# Reading a nanobody interface through its mutants

The target is a winged helix-turn-helix domain-containing protein from Oscillospiraceae.

Target sequence: YLPDLLTFGAVTLNRSTYQLLYQGRDQALSGKEFQLLEMMMQAPGSIIPTERFITHLWGWDTNVDTSVVWVHISNLRKKIAALGAPLEIRFVRNAGYVLEDKA

Starting nanobody, numbered sequentially along the chain: QVQLQESGGGLVQAGGSLRLSCAASGTISSINIGGWYRQAPGKEREFVAAINSRGSTNYADSVKGRFTISRDNAKNTVYLQMNSLKPEDTAVYYCAVLAYDLDLGDDYDYWGQGTQVTVSS

Predicted starting complex, target first:
């Protein structure tokens, strides 16, 4: 039986290992980076409100704010760039984040 | 284009203080989120502090209680007050902002070129 894989364009996320894969290269994601990217890959083309990331990752009634999401998105963007993958995480003001395939 | 100008770095003795500034200029309307990262020689860049548009702040554990991030929205400037400095704080400090770019019509991430902070024992 096969590992649990998510695919977006030419990029694959391994849900068992938290590895992001592109053209034979890989990057290990932290738990929060993995959860952010997983949510976006499961909602392709949809803008996910920043508050939804907060609720899903840290739960209801938390003191976590938008800067915490921004920090983890920044780290995730760095790993995407190191992989050379044609993915972009775009912020849309007053709406949230969306994952785009730039290939 | 939005450009970031960092200043305030330098050499300081352990226990001393420095204040970093990051001024955004160009086609900027406002800063949504501002933050500081640092990178020591031979190490990966790490998060230091962030502040959102409502003034809510977030700090790395290693700097809590010693560093304070603040902002002046009229000047589109983010500050990092660094007190009780230790040799392990030695690094290049980078400013990063999520800021509204008038030419592009939305918020985008921008990074500064970095400023050196050296803490001698």
């Amino acid at each position: 039986y096969l590992p649990d894989l998510l695919t977006f364009g030419a990029v694959t996320l391994n849900r068992s290992t938290y590895q992001l894969l592109y053209q034979g290269r890989d990057q290990a994601l932290s738990g929060k980076e993995f959860q952010l990217l997983e949510m976006m890959m499961q909602a392709p083309g949809s803008i996910i409100p920043t508050e939804r990331f907060i609720t899903h990752l840290w739960g209801w009634d938390t003191n976590v704010d938008t800067s915490v999401v921004w920090v983890h998105i920044s780290n995730l963007r760095k790993k995407i760039a190191a992989l050379g993958a044609p993915l972009e995480i775009r912020f849309v003001r007053n709406a949230g984040y969306v994952l785009e395939d730039k290939a | 284009q939005v450009q970031l100008q960092e200043s305030g770095g330098g050499l300081v003795q352990a226990g001393g203080s420095l204040r970093l500034s990051c001024a955004a200029s160009g086609t900027i309307s406002s800063i949504n989120i501002g933050g500081w990262y640092r990178q020591a020689p031979g190490k990966e860049r790490e998060f230091v502090a962030a502040i959102n548009s409502r003034g809510s702040t977030n700090y790395a554990d290693s700097v809590k209680g010693r560093f304070t991030i603040s902002r002046d929205n009229a000047k589109n400037t983010v500050y990092l007050q660094m007190n009780s400095l230790k040799p392990e704080d030695t690094a290049v400090y980078y400013c990063a902002v999520l800021a509204y770019d008038l030419d592009l019509g939305d918020d985008y991430d921008y990074w500064g070129q970095g400023t050196q902070v050296t803490v001698s024992s």

The structures and binding effects described here, however plausible, are computed predictions rather than measurements.

## 1. I33V/G34S

In CDR1, I33 rests against the target's T66, S67 and W70, while G34 only grazes W70. The I33V/G34S variant is dropped, with much worse predicted binding. No reliable binding arrangement emerges. Serine may crowd the space glycine leaves, but either mutation could be responsible.

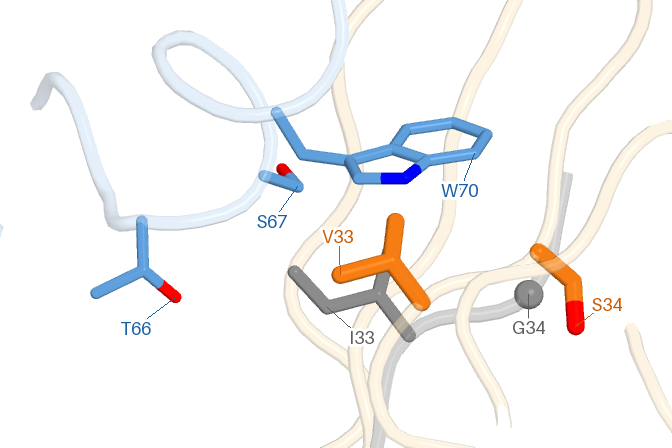
I33V/G34S beside target T66, S67 and W70, with old side chains gray, new ones orange and target residues blue. Throughout, dashed lines are the polar contacts of just the one model drawn; a bond that most other predictions lack is treated as absent in the text.

## 2. Y100H/D106A

In CDR3, Y100 leans on target R93 and D106 hydrogen-bonds to that arginine's backbone. With Y100H/D106A, the binder is expected to bind far less readily. H100 hydrogen-bonds to R93, and binder D109 gains a bond to target S74, but A106 makes no lasting contact. Losing the backbone bond may outweigh these gains.

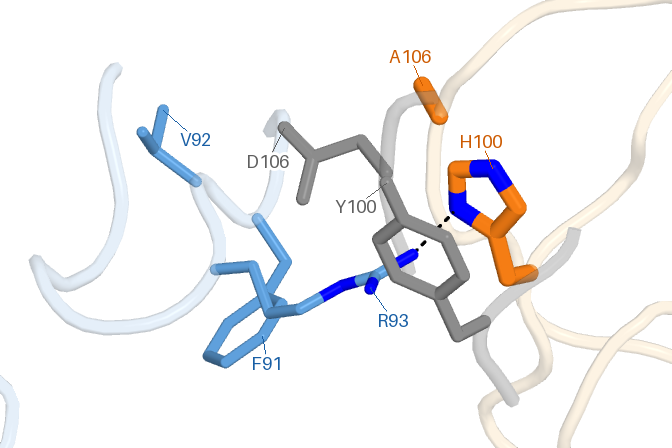
Y100H/D106A near target F91, V92 and R93.

## 3. G34Q/S56G

G34 brushes target W70, and S56 in CDR2 hydrogen-bonds to target D65. The bottom line on G34Q/S56G is much poorer predicted binding. The complex becomes uncertain. Glutamine may not fit, and glycine has no hydroxyl to offer D65.

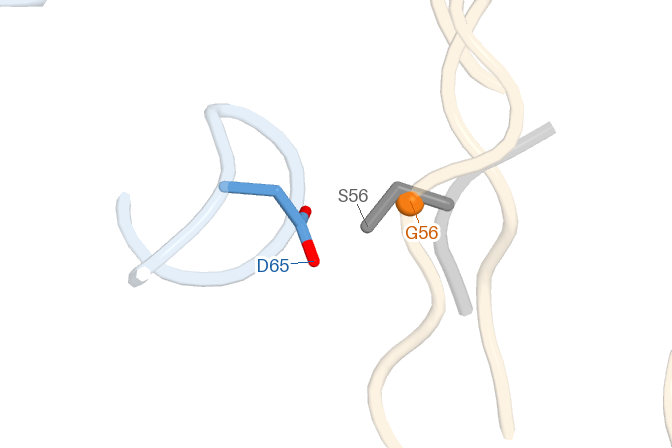
S56G beside target D65.

## 4. N32L/N58H

N32 in CDR1 just reaches target F91, and N58 in CDR2 contacts target V68. The N32L/N58H variant is dropped, being predicted to bind worse. L32 meets F91, H58 keeps V68, and framework Y37 gains hydrogen bonds to target V71 and S74. However, the binder's I33, A50 and S56 lose packing against target T66, W70 and D65, respectively, suggesting an unfavorable trade.

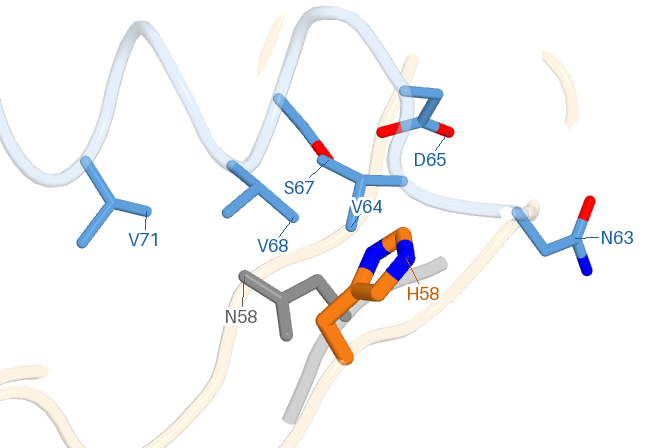
N58H among target D65, S67, V68 and V71.

## 5. N52T/S56Y/D109F

N52 and S56 in CDR2 hydrogen-bond to target T66 and D65, respectively. D109 in CDR3 hydrogen-bonds to target W70 and forms a salt bridge with R77. With N52T/S56Y/D109F, modelled binding falls sharply. No dependable placement is found. Phenylalanine cannot replace those polar interactions, which is one likely cost.

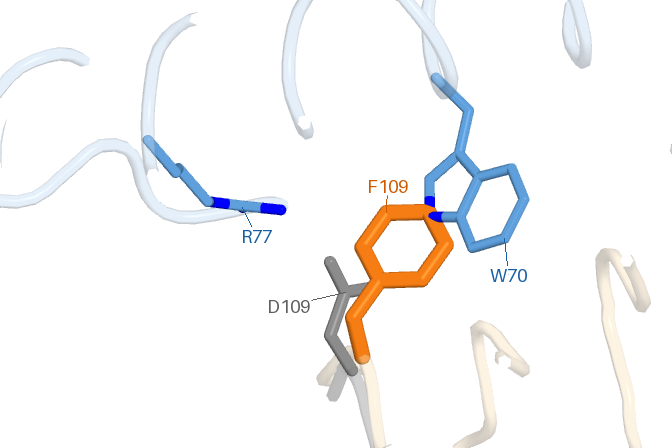
D109F, laid onto the earlier design's pose, with target W70 and R77.

## 6. I33S/A50S

I33 contacts target T66, S67 and W70, and A50 in CDR2 also touches W70. For I33S/A50S, the prediction is much poorer binding. The binder's position is unresolved, and the contacts do not reveal which serine matters.

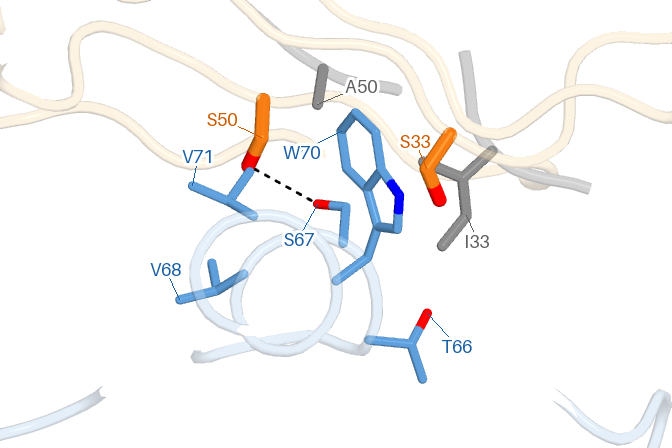
I33S/A50S around target S67, W70 and V71.

## 7. I33L/D109V

Both I33 and D109 touch target W70, and D109 also pairs with target R77. The I33L/D109V variant is set aside, with far weaker computed binding. It does not dock convincingly. Leucine changes the side chain's shape, while valine removes the charge that presumably anchors CDR3.

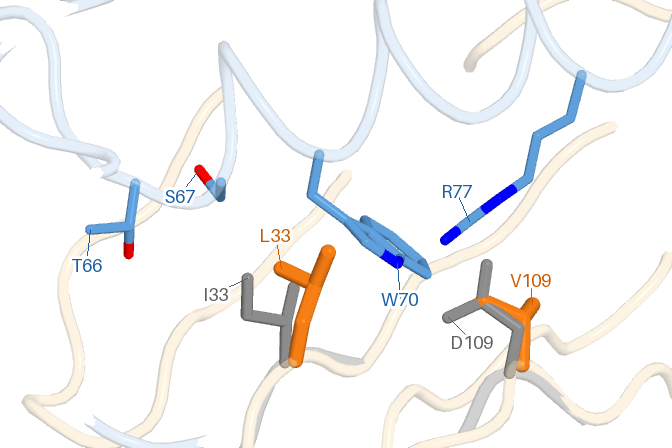
I33L/D109V, laid onto the earlier design's pose, near target S67, W70 and R77.

## 8. A50L/L98D/Y100L

A50 touches target W70, L98 in CDR3 lies against target W70 and F91, and Y100 meets target R93. With A50L/L98D/Y100L, the binder is predicted to bind much less readily. No credible complex results. Burying aspartate between aromatic rings could be costly, as could extra bulk at position 50.

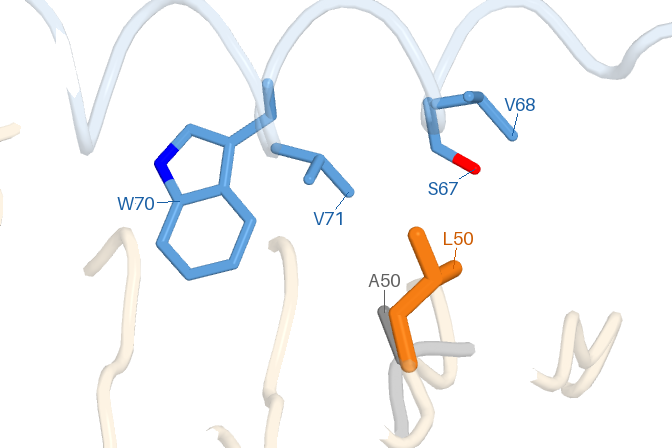
A50L near target V68, W70 and V71.

## 9. I33D/S56N

I33 sits against target T66, S67 and W70, and S56 hydrogen-bonds to target D65. The bottom line on I33D/S56N is improved predicted binding, and this mutant replaces the starting sequence as the working design.

D33 still touches W70, and N56 contacts D65 without the hydrogen bond. In CDR1, S30 gains hydrogen bonds to target R93, and N32 settles against target F91. Meanwhile, binder A50 leaves W70, Y100 loosens from R93, and D106 loses its bond to R93. The benefit may come from this redistribution toward CDR1, though neither mutation can be credited alone.

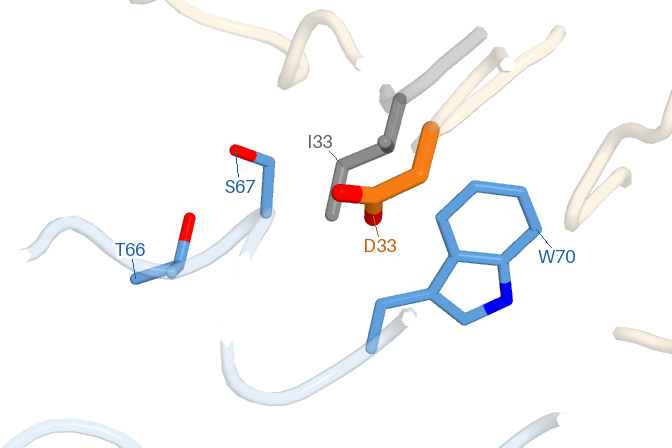
I33D beside target T66, S67 and W70.

## 10. S30G/N58R/D107Y

S30 hydrogen-bonds to target R93. N58 now bonds to target D65 and S67 while touching V68, and D107 in CDR3 contacts target F91 and forms a salt bridge with R93. The S30G/N58R/D107Y variant is dropped, with much worse expected binding. Its placement is unreliable, perhaps because several polar contacts are disturbed as bulk is added.

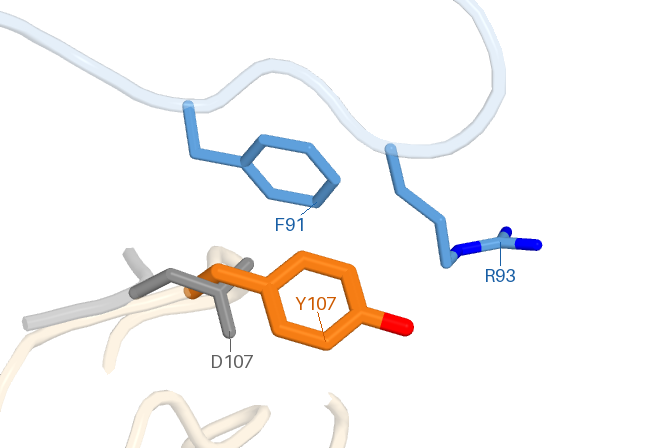
D107Y beside target F91 and R93.

## 11. S30E/N56K

S30 bonds to target R93 through both backbone and side chain, and N56 touches target D65. With S30E/N56K, the binder is predicted to bind less readily. E30 keeps the backbone bond and forms a salt bridge with R93, binder N32 also bonds to R93, and K56 stays against D65. These favorable-looking contacts do not explain the decline.

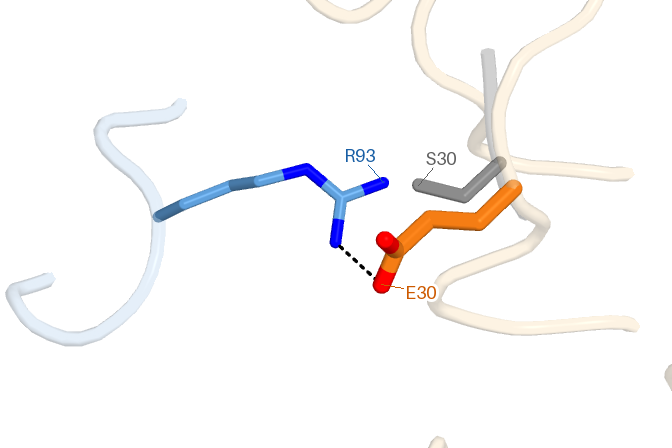
S30E beside target R93.

## 12. N32D/T57I

N32 rests on target F91, while T57 in CDR2 skims target D65. For N32D/T57I, computed binding is far poorer. No trustworthy arrangement appears. A charge beside phenylalanine and a hydrophobic group near aspartate may both be mismatches.

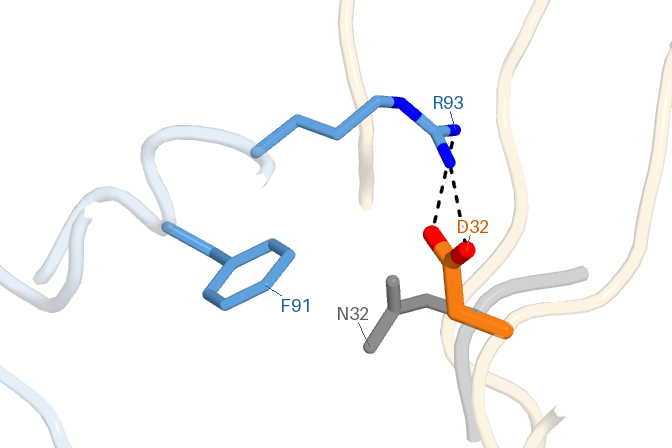
N32D near target F91 and R93.

## 13. L98Y/A99D

L98 nestles against target W70 and F91, and its neighbor A99 grazes target R93. The L98Y/A99D variant is discarded, being predicted to bind much worse. The docking is uncertain. Tyrosine may be too large for leucine's space, and any attraction between D99 and R93 appears not to compensate.

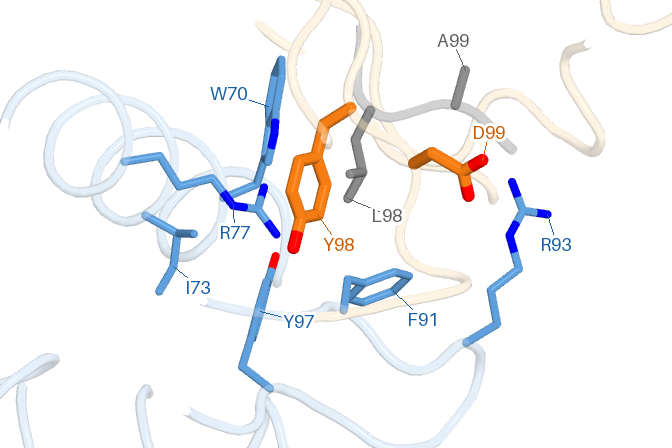
L98Y/A99D, laid onto the earlier design's pose, near target W70, F91 and R93.

## 14. N32F/D33L/N56L

N32, D33 and N56 contact the target's F91, W70 and D65, respectively. With N32F/D33L/N56L, expected binding drops steeply. The model finds no convincing fit. All three replacements are hydrophobic, suggesting that added nonpolar surface is not enough, even beside aromatic residues.

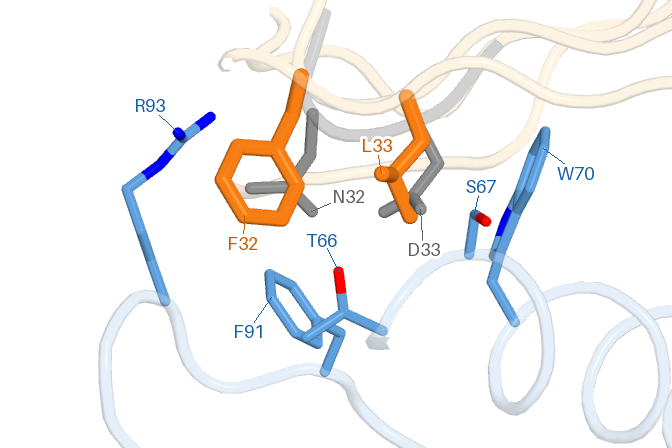
N32F/D33L near target S67, W70 and F91.

## 15. A99E/Y100W

A99 and Y100 make only glancing contact with target R93. The bottom line on A99E/Y100W is much poorer predicted binding. The binder has no well-defined position. Such light contacts do not explain the loss, although larger side chains might reshape CDR3.

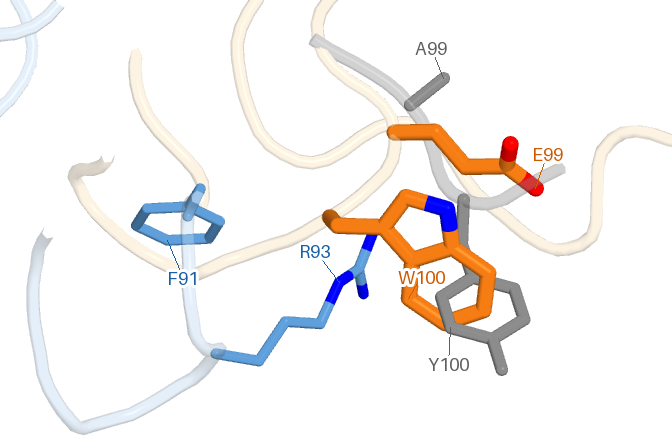
A99E/Y100W, laid onto the earlier design's pose, near target F91 and R93.

## 16. N56K/D106W/D107Q

N56 touches target D65. D106 lies against target R90, close to the like-charged E88, and D107 contacts target F91 and pairs with R93. The N56K/D106W/D107Q variant is dropped, with far worse modelled binding. No dependable complex forms. Removing negative charge near the arginines may cost more than relieving repulsion from E88 gains.

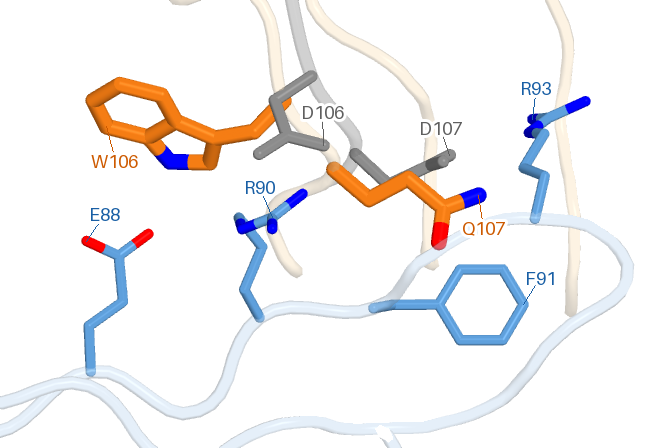
D106W/D107Q, laid onto the earlier design's pose, among target E88, R90, F91 and R93.

## 17. N32G/N52G/A96V

N32 contacts target F91, N52 hydrogen-bonds to target T66 and touches S67, and A96 in CDR3 meets target W70. With N32G/N52G/A96V, the binder is predicted to bind more readily, and this becomes the working design.

The binder shifts on the target. G32 makes no steady contact, G52 only brushes D65 and S67, and V96 stays against W70. Binder D33 gains target S67, while framework Y37 bonds to the backbone of target V71 and touches N75. Binder S30 releases target R93, and framework R45 escapes a like-charge encounter with target K78. The glycines may allow a better seating on the helix, and valine may fill more space, but their effects are not separated.

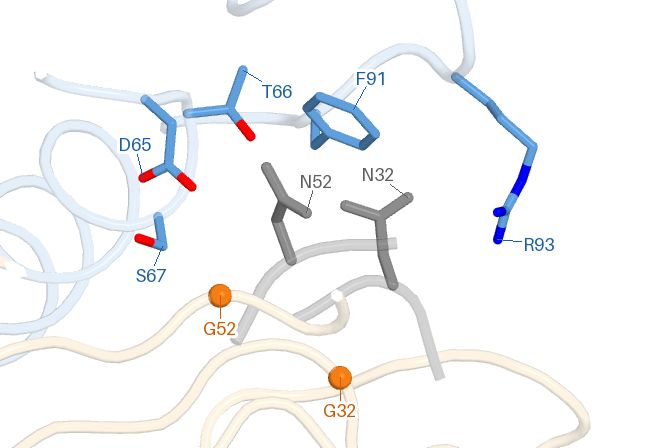
N32G/N52G near target D65, T66, S67 and F91.

## 18. G52L/V96D/D109E

G52 skims target D65 and S67, and V96 rests on target W70. D109 hydrogen-bonds to target W70 and S74 and pairs with R77. For G52L/V96D/D109E, the prediction is far poorer binding. The fit becomes unreliable. Leucine may crowd the interface, aspartate puts a charge against tryptophan, and glutamate's extra length may misplace the carboxylate.

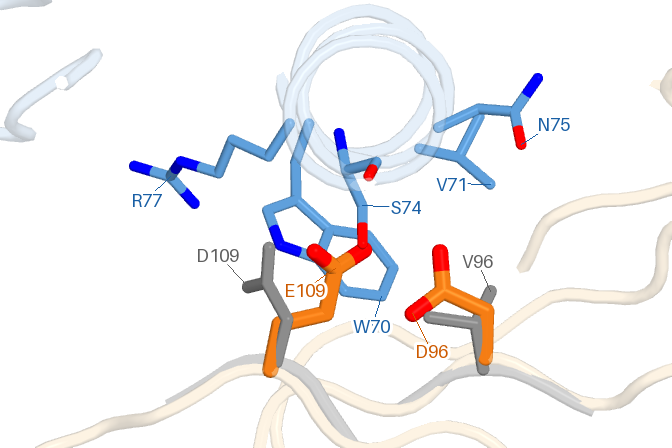
V96D/D109E, laid onto the earlier design's pose, near target W70, S74 and R77.

## 19. N58S/D107E

N58 contacts target V68, and D107 forms a salt bridge with target R93. The N58S/D107E variant is kept as the working design, with better predicted binding. S58 now only grazes V68, and E107 hardly reaches R93. These lighter contacts do not explain the gain, though they suggest the salt bridge is dispensable in this arrangement.

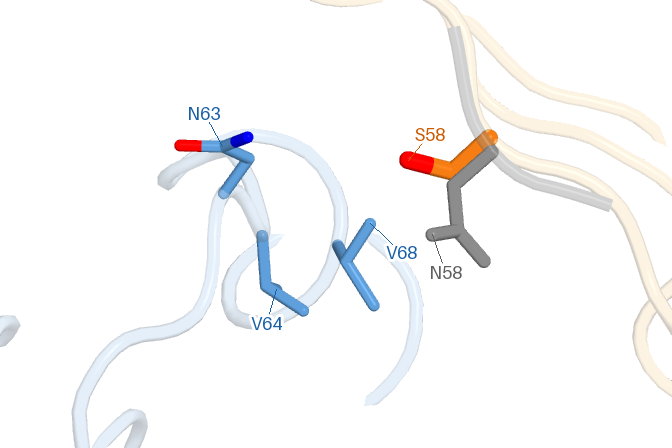
N58S near target N63, V64 and V68.

## What this target wants from a binder

The best design combines the mutations of mutants 9, 17 and 19: N32G/I33D/N52G/S56N/N58S/A96V/D107E. It has a confidently modelled interface and is predicted to bind far better than the starting nanobody.

Final sequence: QVQLQESGGGLVQAGGSLRLSCAASGTISSIGDGGWYRQAPGKEREFVAAIGSRGNTSYADSVKGRFTISRDNAKNTVYLQMNSLKPEDTAVYYCVVLAYDLDLGDEYDYWGQGTQVTVSS

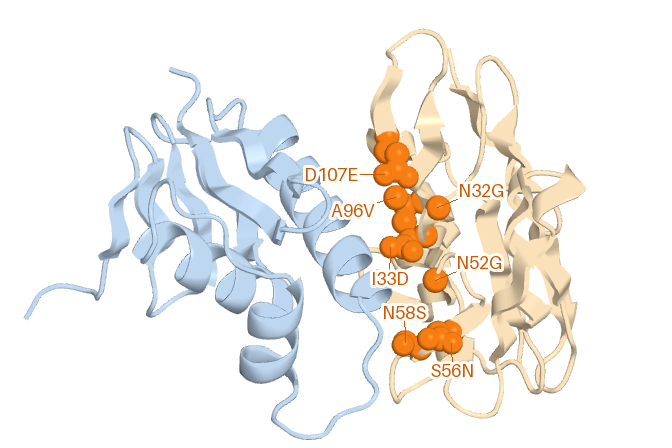
The final complex, with the target pale blue, the binder pale orange and side chains that differ from the start as orange spheres.

The predictions favor a binder seated on the target helix around W70. The binder's D33, V96 and L98 surround that tryptophan, while D109 hydrogen-bonds to it and to target S74 and pairs with target R77. This points to moderate aliphatic side chains at 96 and 98, and aspartate at 33 and 109.

The framework carries much of the rest. Binder Y37 and F47, with A50 of CDR2, cover target V71. Binder R45 bonds to target N75, and W111 bonds to target S74 and lies against N75 and K78. At the edge, binder N56 supplies a neutral hydrogen-bonding partner for target D65.

The predictions also favor small residues at binder positions 32, 50, 52 and 58. They discourage replacing D109 or L98, altering G34, enlarging A99, or sacrificing the fit on the helix for contacts with target F91 and R93. Because every mutant combines mutations, these preferences remain inferences about each position.